Tuning a nanobody against a protein adenylyltransferase

This site poses a mixed chemical problem. Exposed phenylalanine, methionine and leucine side chains lie among acidic and polar ones, so a binder has to cover a greasy surface while accommodating the charged groups around it. The target is a protein adenylyltransferase, possibly a single domain of it, and the binder is a 125-residue nanobody.

Target sequence: MESKEEIICALKQQMPYLHQKYGVDKLALFGSFAKGNASRESDVDLVVEFNKTPGLRFMELAQHIEKTLGKKVDLLTPEGVRHIRVPKSRENIKKQMQYV

Starting nanobody: QVQLVESGGGSVQAGGSLRLSCAASGTILGFYYAGWFRQAPGKEREGVAALNTIRGKTYYADSVKGRFTVSLDNAKNTVYLQMNSLKPEDTALYYCAAIPNRRYYSGGKVRRFYWGQGTQVTVSA

In silico complex, binder last:
């Protein structure tokens, strides 16, 4: 998968499965793919919101999405975003987020 | 670049114990999420134990609750899996996985999900 549009399309098709198996409520793209300046080597940056605490499934979800997209994935939760030390980085993520 | 290196695997008899270690190398400032997965031949990789360092919470698969304990040594950037009362069905390749803690990381580096290469655990009847 090479483009933002292809990534969003693939994730949209997966959303019912992600909801049922992993408890994913919302999924948003940020970073280089969301900004439109990703390279072939760029990671896919995602914020994931769960309807229930994911427990073990957080790590399994990351693996599943990497398999689906054929790319390395960086997963954050809103909790993880709040723990980013640099305030401008937190704000930039929020501005960049594009919900699937 | 971060690498995760597992150690502590080996062969034991049923009822025995092993302690797995997963040390992070490279420039890493700690873990946000760390855990252990396992894969037996012909089966899918399954989650065994995980730790959320922000909440201080641990999670275990039902099949290992009461027998396995996950823990973290922040000073050494090392996550452990203490495995007690081992059974033949625990035989698998055990993988460490982690997401680094971005809180302490001021560079532009990507917050990847990292896997180790695995360490074999074999439990004989």
């Amino acid at each position: 998968m090479e483009s933002k549009e292809e990534i969003i399309c693939a994730l949209k098709q997966q959303m019912p499965y992600l909801h049922q198996k992993y408890g994913v409520d919302k999924l948003a793209l940020f970073g280089s793919f969301a900004k439109g300046n990703a390279s072939r080597e760029s990671d896919v940056d995602l914020v994931v919101e769960f309807n229930k605490t994911p427990g073990l499934r957080f790590m399994e979800l990351a693996q599943h999405i990497e398999k689906t997209l054929g790319k390395k994935v960086d997963l954050l939760t809103p909790e993880g975003v709040r723990h980013i030390r640099v305030p401008k980085s937190r704000e930039n993520i929020k501005k960049q987020m594009q919900y699937v | 670049q971060v690498q995760l290196v597992e150690s502590g695997g080996g062969s034991v008899q049923a009822g025995g114990s092993l302690r797995l270690s997963c040390a992070a190398s490279g420039t890493i400032l700690g873990f946000y999420y760390a855990g252990w997965f396992r894969q037996a031949p012909g089966k899918e990789r399954e989650g065994v134990a995980a730790l959320n360092t922000i909440r201080g919470k641990t999670y275990y698969a039902d099949s290992v609750k009461g027998r396995f304990t996950v823990s973290l040594d922040n000073a050494k950037n090392t996550v452990y899996l203490q495995m007690n009362s081992l059974k033949p069905e625990d035989t698998a390749l055990y993988y460490c996985a982690a997401i680094p803690n971005r809180r302490y990381y001021s560079g532009g580096k990507v917050r990847r999900f990292y896997w180790g290469q695995g360490t074999q655990v074999t439990v004989s009847a």

Residues are numbered sequentially along each chain, without an antibody numbering scheme. Every structure and effect on binding here comes from computation, not experiment. Each trial mutates the incumbent, the best nanobody so far, and is compared with it.

1. Q: Weaker or stronger: the binder with p.Ile28Thr, p.Gly30Arg and p.Ile54Leu? A: Neither, in the prediction, so the starting design remains the incumbent. Positions 28 and 30, in CDR1, have no lasting contact with the target before or after. In CDR2, Leu54 rests against target His83 just as isoleucine does, a plausible exchange between similar hydrocarbon side chains.

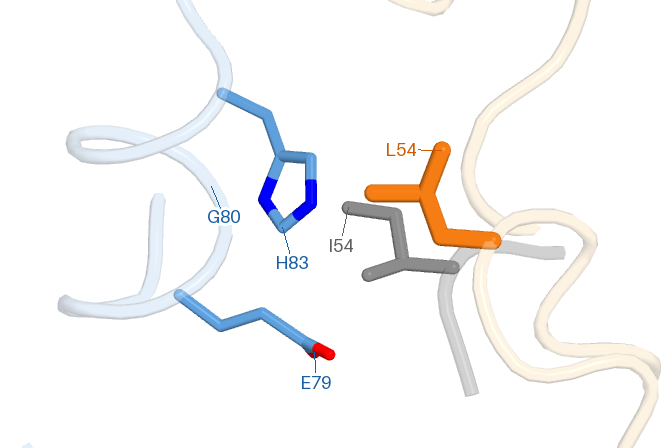
The p.Ile54Leu site beside target Glu79, Gly80 and His83, with the old side chain gray, the new one orange and target residues blue. Each close-up shows one of several predicted models, with close polar atoms joined by dashes; the text follows the consensus of the predictions, so the two can differ.

2. Q: Can p.Asn101Asp, p.Tyr104Asp and p.Phe113Leu, together in CDR3, be regarded as beneficial for engaging the target? A: Yes, they are predicted to help, and all three carry forward. Positions 101 and 104 stay out of regular contact. Leu113 keeps the phenylalanine's contacts with target Met59 and Ala62 and adds Gln63. Elsewhere, binder Arg55 gains a hydrogen bond to target Thr53, while binder Gly47 loses its backbone bond to target Glu60. Leucine may fit this helix better, but no single mutation can take the credit.

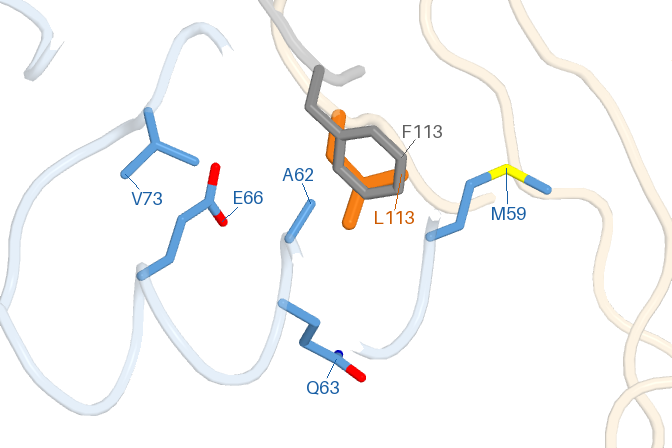
The p.Phe113Leu site with target Met59, Ala62, Gln63, Glu66 and Val73.

3. Q: Rank p.Tyr33Trp against the incumbent: which binds more strongly? A: The variant is predicted to be stronger and becomes the incumbent. Tyr33, in CDR1, lies against target Phe58 and Met59; tryptophan covers both and also Gly55. Glycine has no side chain to block a broad ring, so the indole probably covers more of the surface. The gain comes despite binder Arg55 losing its bond to target Thr53.

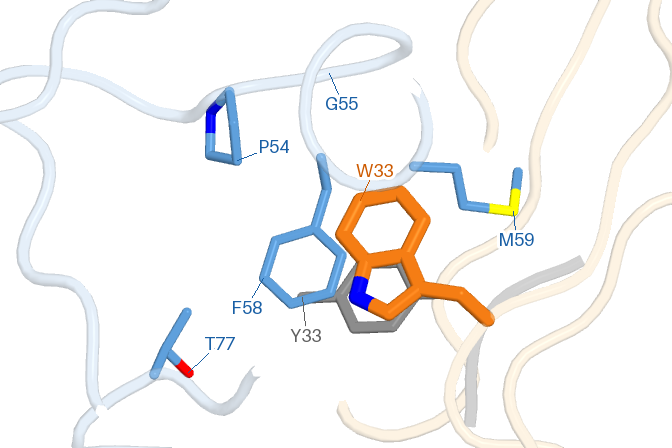
The p.Tyr33Trp site with target Gly55, Phe58 and Met59.

4. Q: How would binding shift if the binder took on p.Arg102Pro? A: It is predicted to weaken, so arginine stays. Arg102, in CDR3, only grazes target Ile84, whereas proline settles against Gly80 and Ile84. However, binder Tyr32 loses its hydrogen bond to the target's Thr77 backbone, binder Arg111 loses packing against target Asp74, and binder Arg112 trades target Lys72 for Asp74. Proline's rigid backbone may reshape the loop at a cost exceeding the local gain.

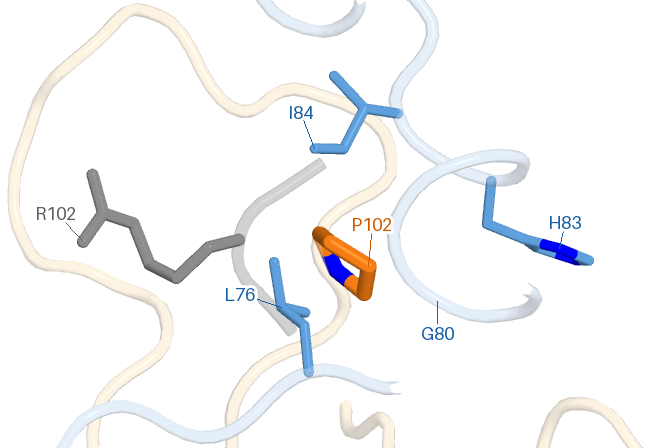
The p.Arg102Pro site with target Leu76, Gly80, His83 and Ile84.

5. Q: Does the p.Tyr32Trp variant retain less affinity than the incumbent? A: Yes, it is predicted to retain less and is set aside. Tyr32, in CDR1, nestles against target Phe58, Leu76 and Gly80 and hydrogen-bonds to Thr77, including its backbone. Tryptophan keeps the packing but loses the hydrogen bonding, and binder Arg111 loses packing against target Asp74. A larger ring apparently cannot make up for the missing hydroxyl.

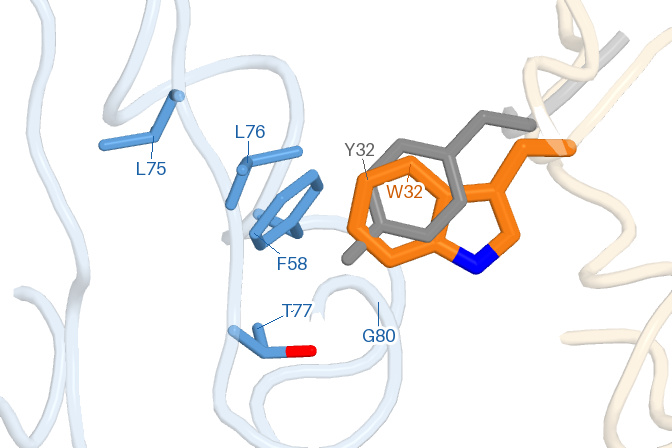
The p.Tyr32Trp site with target Phe58, Leu76, Thr77 and Gly80.

6. Q: Weaker or stronger: the binder with p.Trp33Phe? A: Much weaker, by prediction, so Trp33 stays. Phenylalanine still meets target Phe58 and Met59 but gives up Gly55. Its neighbour Tyr32 also loses target Leu76 and the bond to the Thr77 backbone. Aromatic character alone seems insufficient; the larger indole may help seat the rest of CDR1.

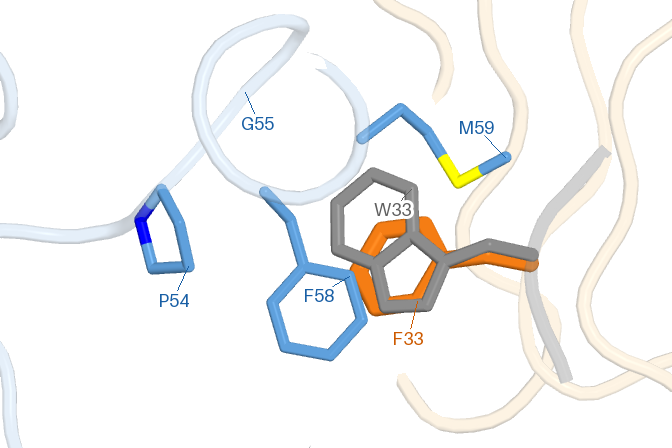
The p.Trp33Phe site with target Gly55, Phe58 and Met59.

7. Q: Can p.Tyr59Arg be regarded as beneficial for engaging the target? A: No, it is predicted to be highly detrimental and is dropped. Binder Tyr59, in CDR2, lies across the target loop at Thr53, Gly55 and Leu56. With arginine, no reliable placement of the binder emerges, so there are no new contacts to read. A flexible, charged chain is plausibly a poor substitute for a flat ring on this uncharged loop.

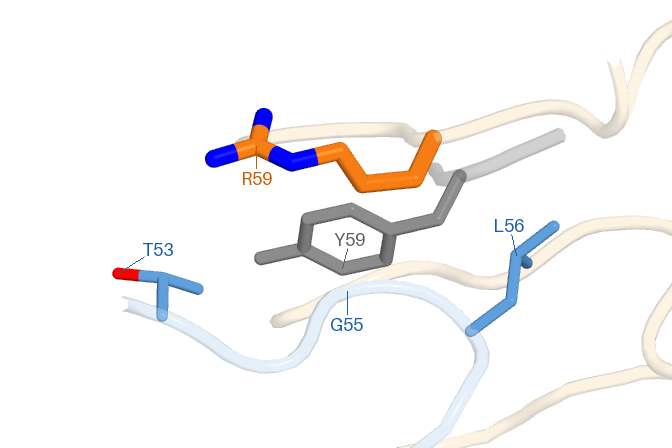
The p.Tyr59Arg site with target Thr53, Gly55 and Leu56.

8. Q: Rank p.Tyr32Val against the incumbent: which binds more strongly? A: The incumbent does, in the model, and it stays. Valine keeps none of tyrosine's contacts with target Phe58, Leu76, Thr77 and Gly80, and binder Arg111 again loses packing against target Asp74. Valine is probably too short to reach this surface, and it has no hydroxyl to offer.

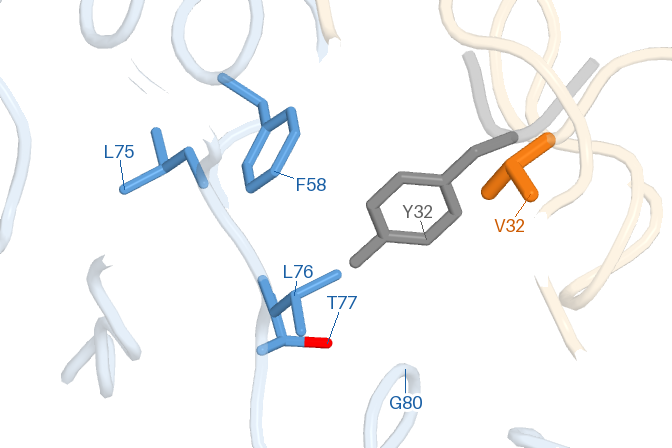
The p.Tyr32Val site with target Phe58, Leu76, Thr77 and Gly80.

9. Q: How would binding shift if the binder took on p.Arg112His? A: It is predicted to strengthen, making this the new incumbent. Arg112, in CDR3, forms a salt bridge with target Asp43 and leans on Lys72. Histidine hydrogen-bonds to Asp43 and sits against both residues, perhaps helped by bringing less positive charge near the lysine. In the binder, Arg45 gains a hydrogen bond to target Gln63, while Ala50 and Ala97 gain contact with target Leu56 and Met59 respectively. Binder Tyr32 loses target Gly80 and some bonding to Thr77 but keeps the backbone bond.

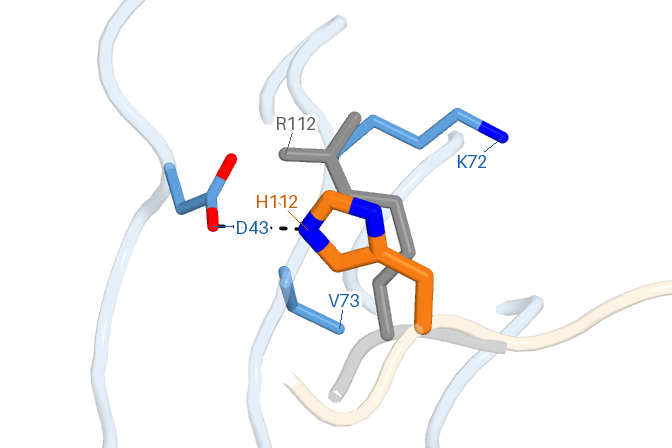
The p.Arg112His site with target Asp43, Lys72 and Val73.

10. Q: Does the variant with p.Tyr32Arg, p.Ile54Phe and p.Tyr59Leu retain less affinity than the incumbent? A: Yes, far less is predicted, and none of them is kept. The mutations disturb three contact sites at once: Tyr32 at target Phe58, Leu76 and Thr77; Ile54 at target Glu79 and His83; and Tyr59 at target Gly55 and Leu56. The model finds no dependable arrangement of the complex, and the blame cannot be divided.

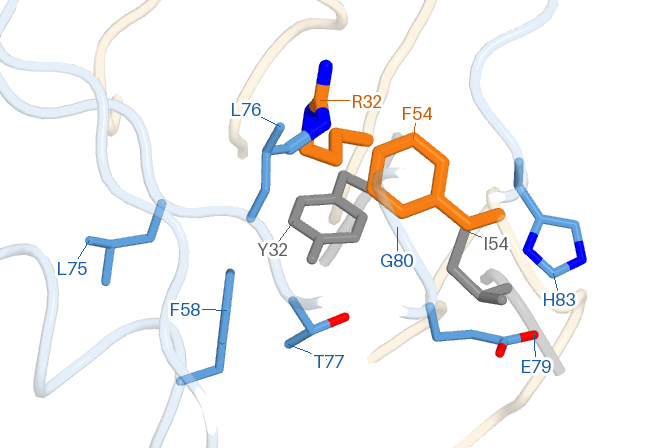
The p.Tyr32Arg and p.Ile54Phe sites with target Phe58, Leu76, Thr77, Glu79 and His83.

11. Q: Weaker or stronger: the binder with p.Trp33Glu? A: Much weaker in the prediction, and Trp33 is retained. Glutamate still reaches target Phe58 and Met59 but loses Gly55. Besides covering less, it puts a carboxylate against nonpolar side chains, which likely costs it hydration with little in return.

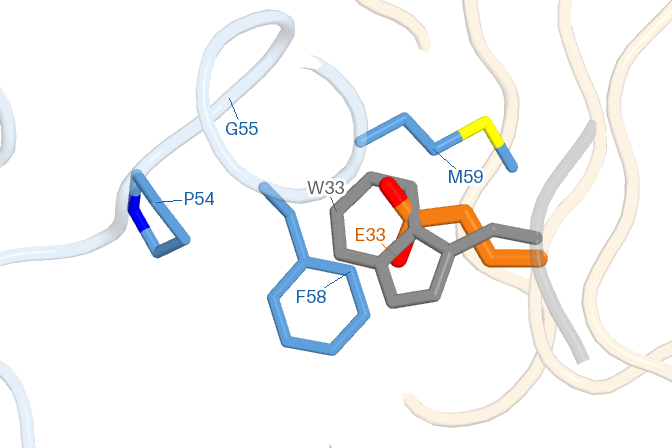
The p.Trp33Glu site with target Gly55, Phe58 and Met59.

12. Q: Can p.Arg55Asn be regarded as beneficial for engaging the target? A: No, it is predicted to be inconsequential, and the incumbent stands. Arg55, in CDR2, rests on target Glu79 and forms a salt bridge with it; asparagine hardly reaches it. Meanwhile, binder Tyr32 recovers target Gly80 and further bonding to Thr77, and binder His112 loses packing against target Asp43. Either these changes balance out or the salt bridge contributes little.

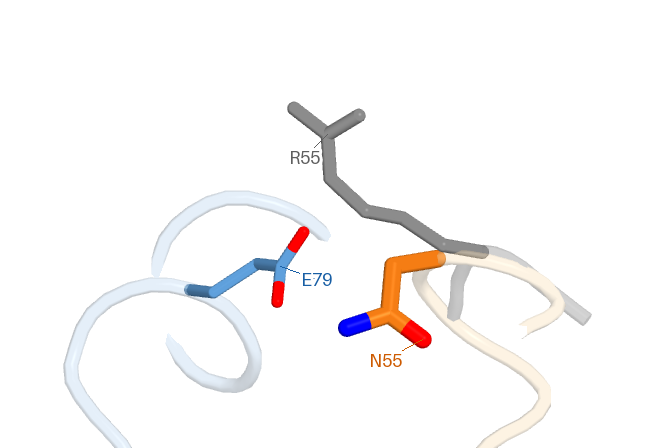
The p.Arg55Asn site with target Glu79.

13. Q: Rank p.Leu113His against the incumbent: which binds more strongly? A: The incumbent, by a wide predicted margin, so leucine stays. Leu113 touches target Met59 and Gln63. Histidine keeps Met59 and hydrogen-bonds to Glu66, but the binder shifts position. Binder Arg102 gains a salt bridge with target Asp74, yet binder Tyr32 loses target Phe58, Leu76 and Thr77, and binder Arg103 approaches the like-charged target Arg85. A polar ring here may favor a poorer overall seating.

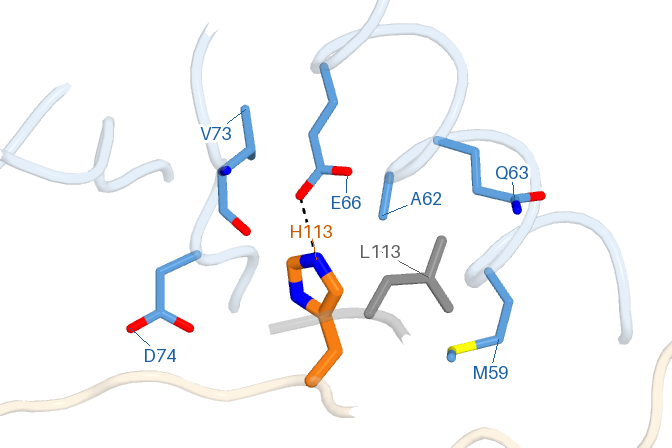
The p.Leu113His site with target Met59, Ala62, Gln63 and Glu66.

14. Q: How would binding shift if the binder took on p.His112Asn? A: It is predicted to weaken sharply, so histidine remains. Asparagine keeps a hydrogen bond to target Asp43 and adds one to the Val73 backbone, but it loses the packing against Asp43 and Lys72. Since arginine also leans on Lys72, that contact may matter more than extra hydrogen bonding. Gains elsewhere, including binder Tyr105 against target Ile84, do not compensate.

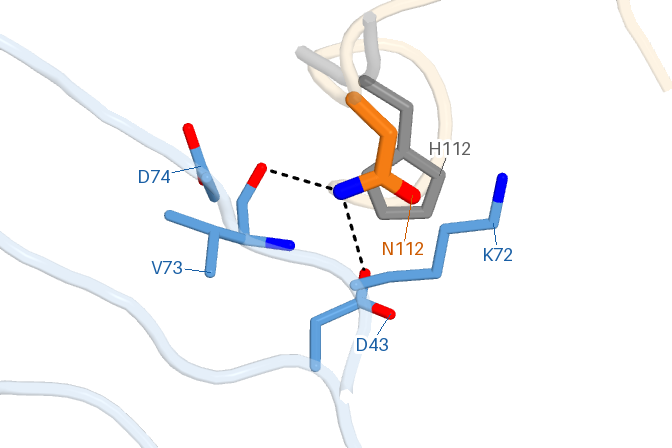
The p.His112Asn site with target Asp43, Lys72, Val73 and Asp74.

15. Q: Does the p.Ala97Val variant retain less affinity than the incumbent? A: Yes, the model gives it less, and alanine stays. Either residue, at the base of CDR3, touches target Met59. With valine, binder Arg45 loses its bond to target Gln63, and binder Ala50 and His112 lose packing against target Leu56 and Asp43 respectively. Binder Arg103 gains a backbone bond with target Arg85, though this brings like charges together. The added bulk may nudge the surfaces out of register.

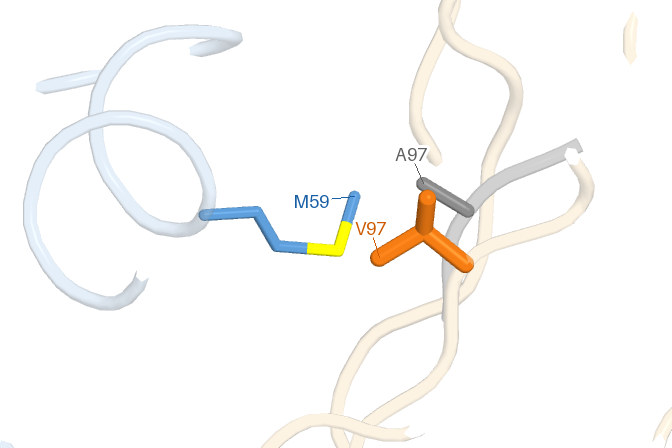
The p.Ala97Val site with target Met59.

16. Q: Weaker or stronger: the binder with p.Tyr32Lys? A: Far weaker, as modelled, so the mutation is discarded. Lysine abandons tyrosine's contacts with target Phe58, Leu76 and Thr77 and hydrogen-bonds to the His83 backbone instead. The whole binder moves, and its Trp33 and Ile99 lose target Gly55 and Met59 respectively. A charged chain seems unable to anchor CDR1 on this largely nonpolar patch.

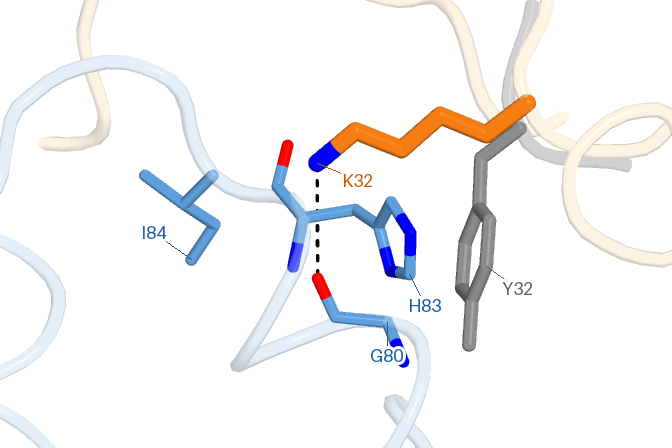
The p.Tyr32Lys site, with the old binder laid onto the new pose, beside target Gly80, His83 and Ile84.

17. Q: Can p.Tyr32Leu be regarded as beneficial for engaging the target? A: No, it is predicted to be very detrimental, and tyrosine stays. Leucine is chemically suited to target Phe58 and Leu76 but cannot supply tyrosine's bond to Thr77, and the complex can no longer be modelled with confidence. Hydrophobicity alone appears inadequate, although the contacts do not explain why leucine fares so badly when valine's loss is milder.

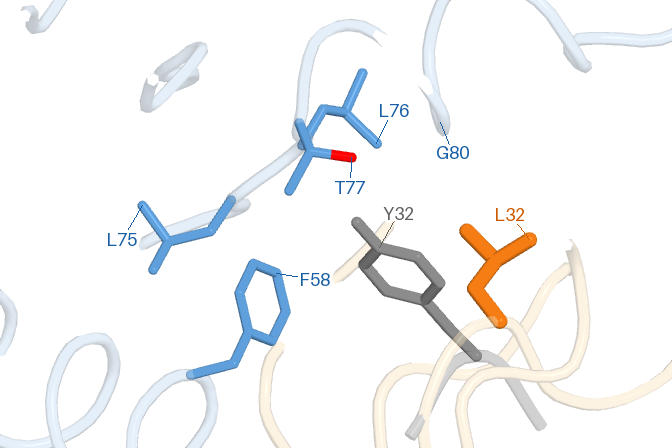
The p.Tyr32Leu site with target Phe58, Leu76, Thr77 and Gly80.

18. Q: Rank p.Ile54Arg against the incumbent: which binds more strongly? A: The incumbent is predicted to be far stronger and is kept. Ile54 fits against target Glu79 and His83. Arginine only brushes them, forming no salt bridge despite the nearby acid. Binder Tyr32 also loses target Leu76 and Thr77, and binder Arg45 its bond to target Gln63. Given that leucine is tolerated in trial 1, a compact nonpolar side chain seems to suit this spot.

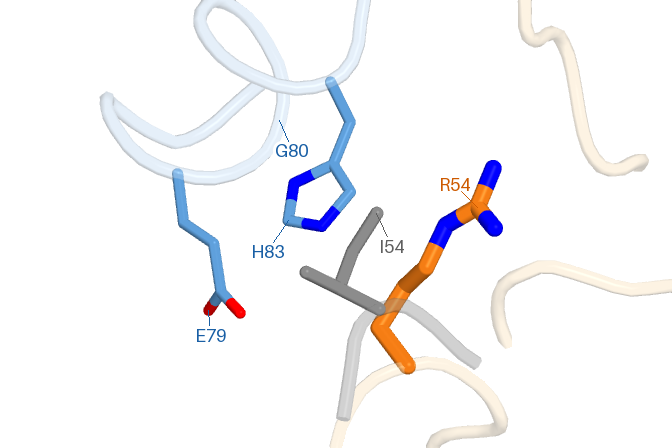
The p.Ile54Arg site with target Glu79, Gly80 and His83.

19. Q: How would binding shift if the binder took on p.Tyr59Ser? A: It is predicted to weaken greatly, so Tyr59 stays. Serine keeps a hydroxyl but lacks the ring that covers target Gly55 and Leu56, and no trustworthy complex emerges. Together with the arginine result, this suggests that the flat aromatic surface is what matters.

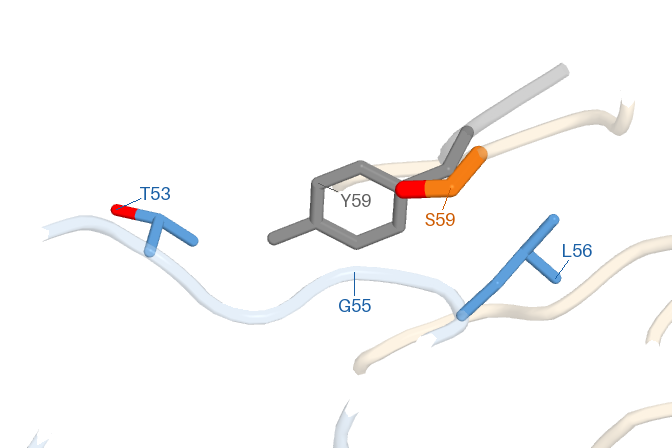
The p.Tyr59Ser site with target Thr53, Gly55 and Leu56.

The best design overall is the one from trial 9, carrying p.Tyr33Trp, p.Asn101Asp, p.Tyr104Asp, p.Arg112His and p.Phe113Leu. It is predicted to bind far better than the starting nanobody, with a confidently modelled interface.

Final nanobody: QVQLVESGGGSVQAGGSLRLSCAASGTILGFYWAGWFRQAPGKEREGVAALNTIRGKTYYADSVKGRFTVSLDNAKNTVYLQMNSLKPEDTALYYCAAIPDRRDYSGGKVRHLYWGQGTQVTVSA

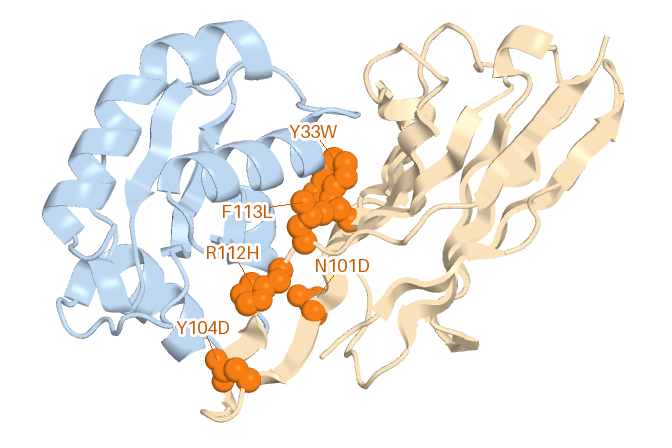
The whole final complex, with the target pale blue, the binder pale orange and side chains that differ from the start as orange spheres.

What does this target want from a binder? The predictions favor broad, close-fitting cover over its Gly55, Leu56, Phe58 and Met59, led by three binder aromatics. Trp33 supplies a large ring, Tyr59 a flat surface over the loop, and Tyr32 both a ring and a hydroxyl that reaches the target's Thr77 backbone. Around them, the predictions favor a compact nonpolar side chain at binder position 54, a small one at 97 and a nonpolar one such as leucine at 113. Binder Phe37 and Ile99 also cover target Met59, though neither is varied here.

At the polar edge, histidine is favored at binder position 112, where it both hydrogen-bonds to target Asp43 and rests against Lys72. Binder Arg111 pairs with target Asp74 but is untested, while the salt bridge from binder Arg55 appears dispensable. The predictions argue against charge at binder positions 32, 33, 54 and 59, smaller replacements for the three aromatics, proline at 102, and new hydrogen bonds bought at the expense of packing.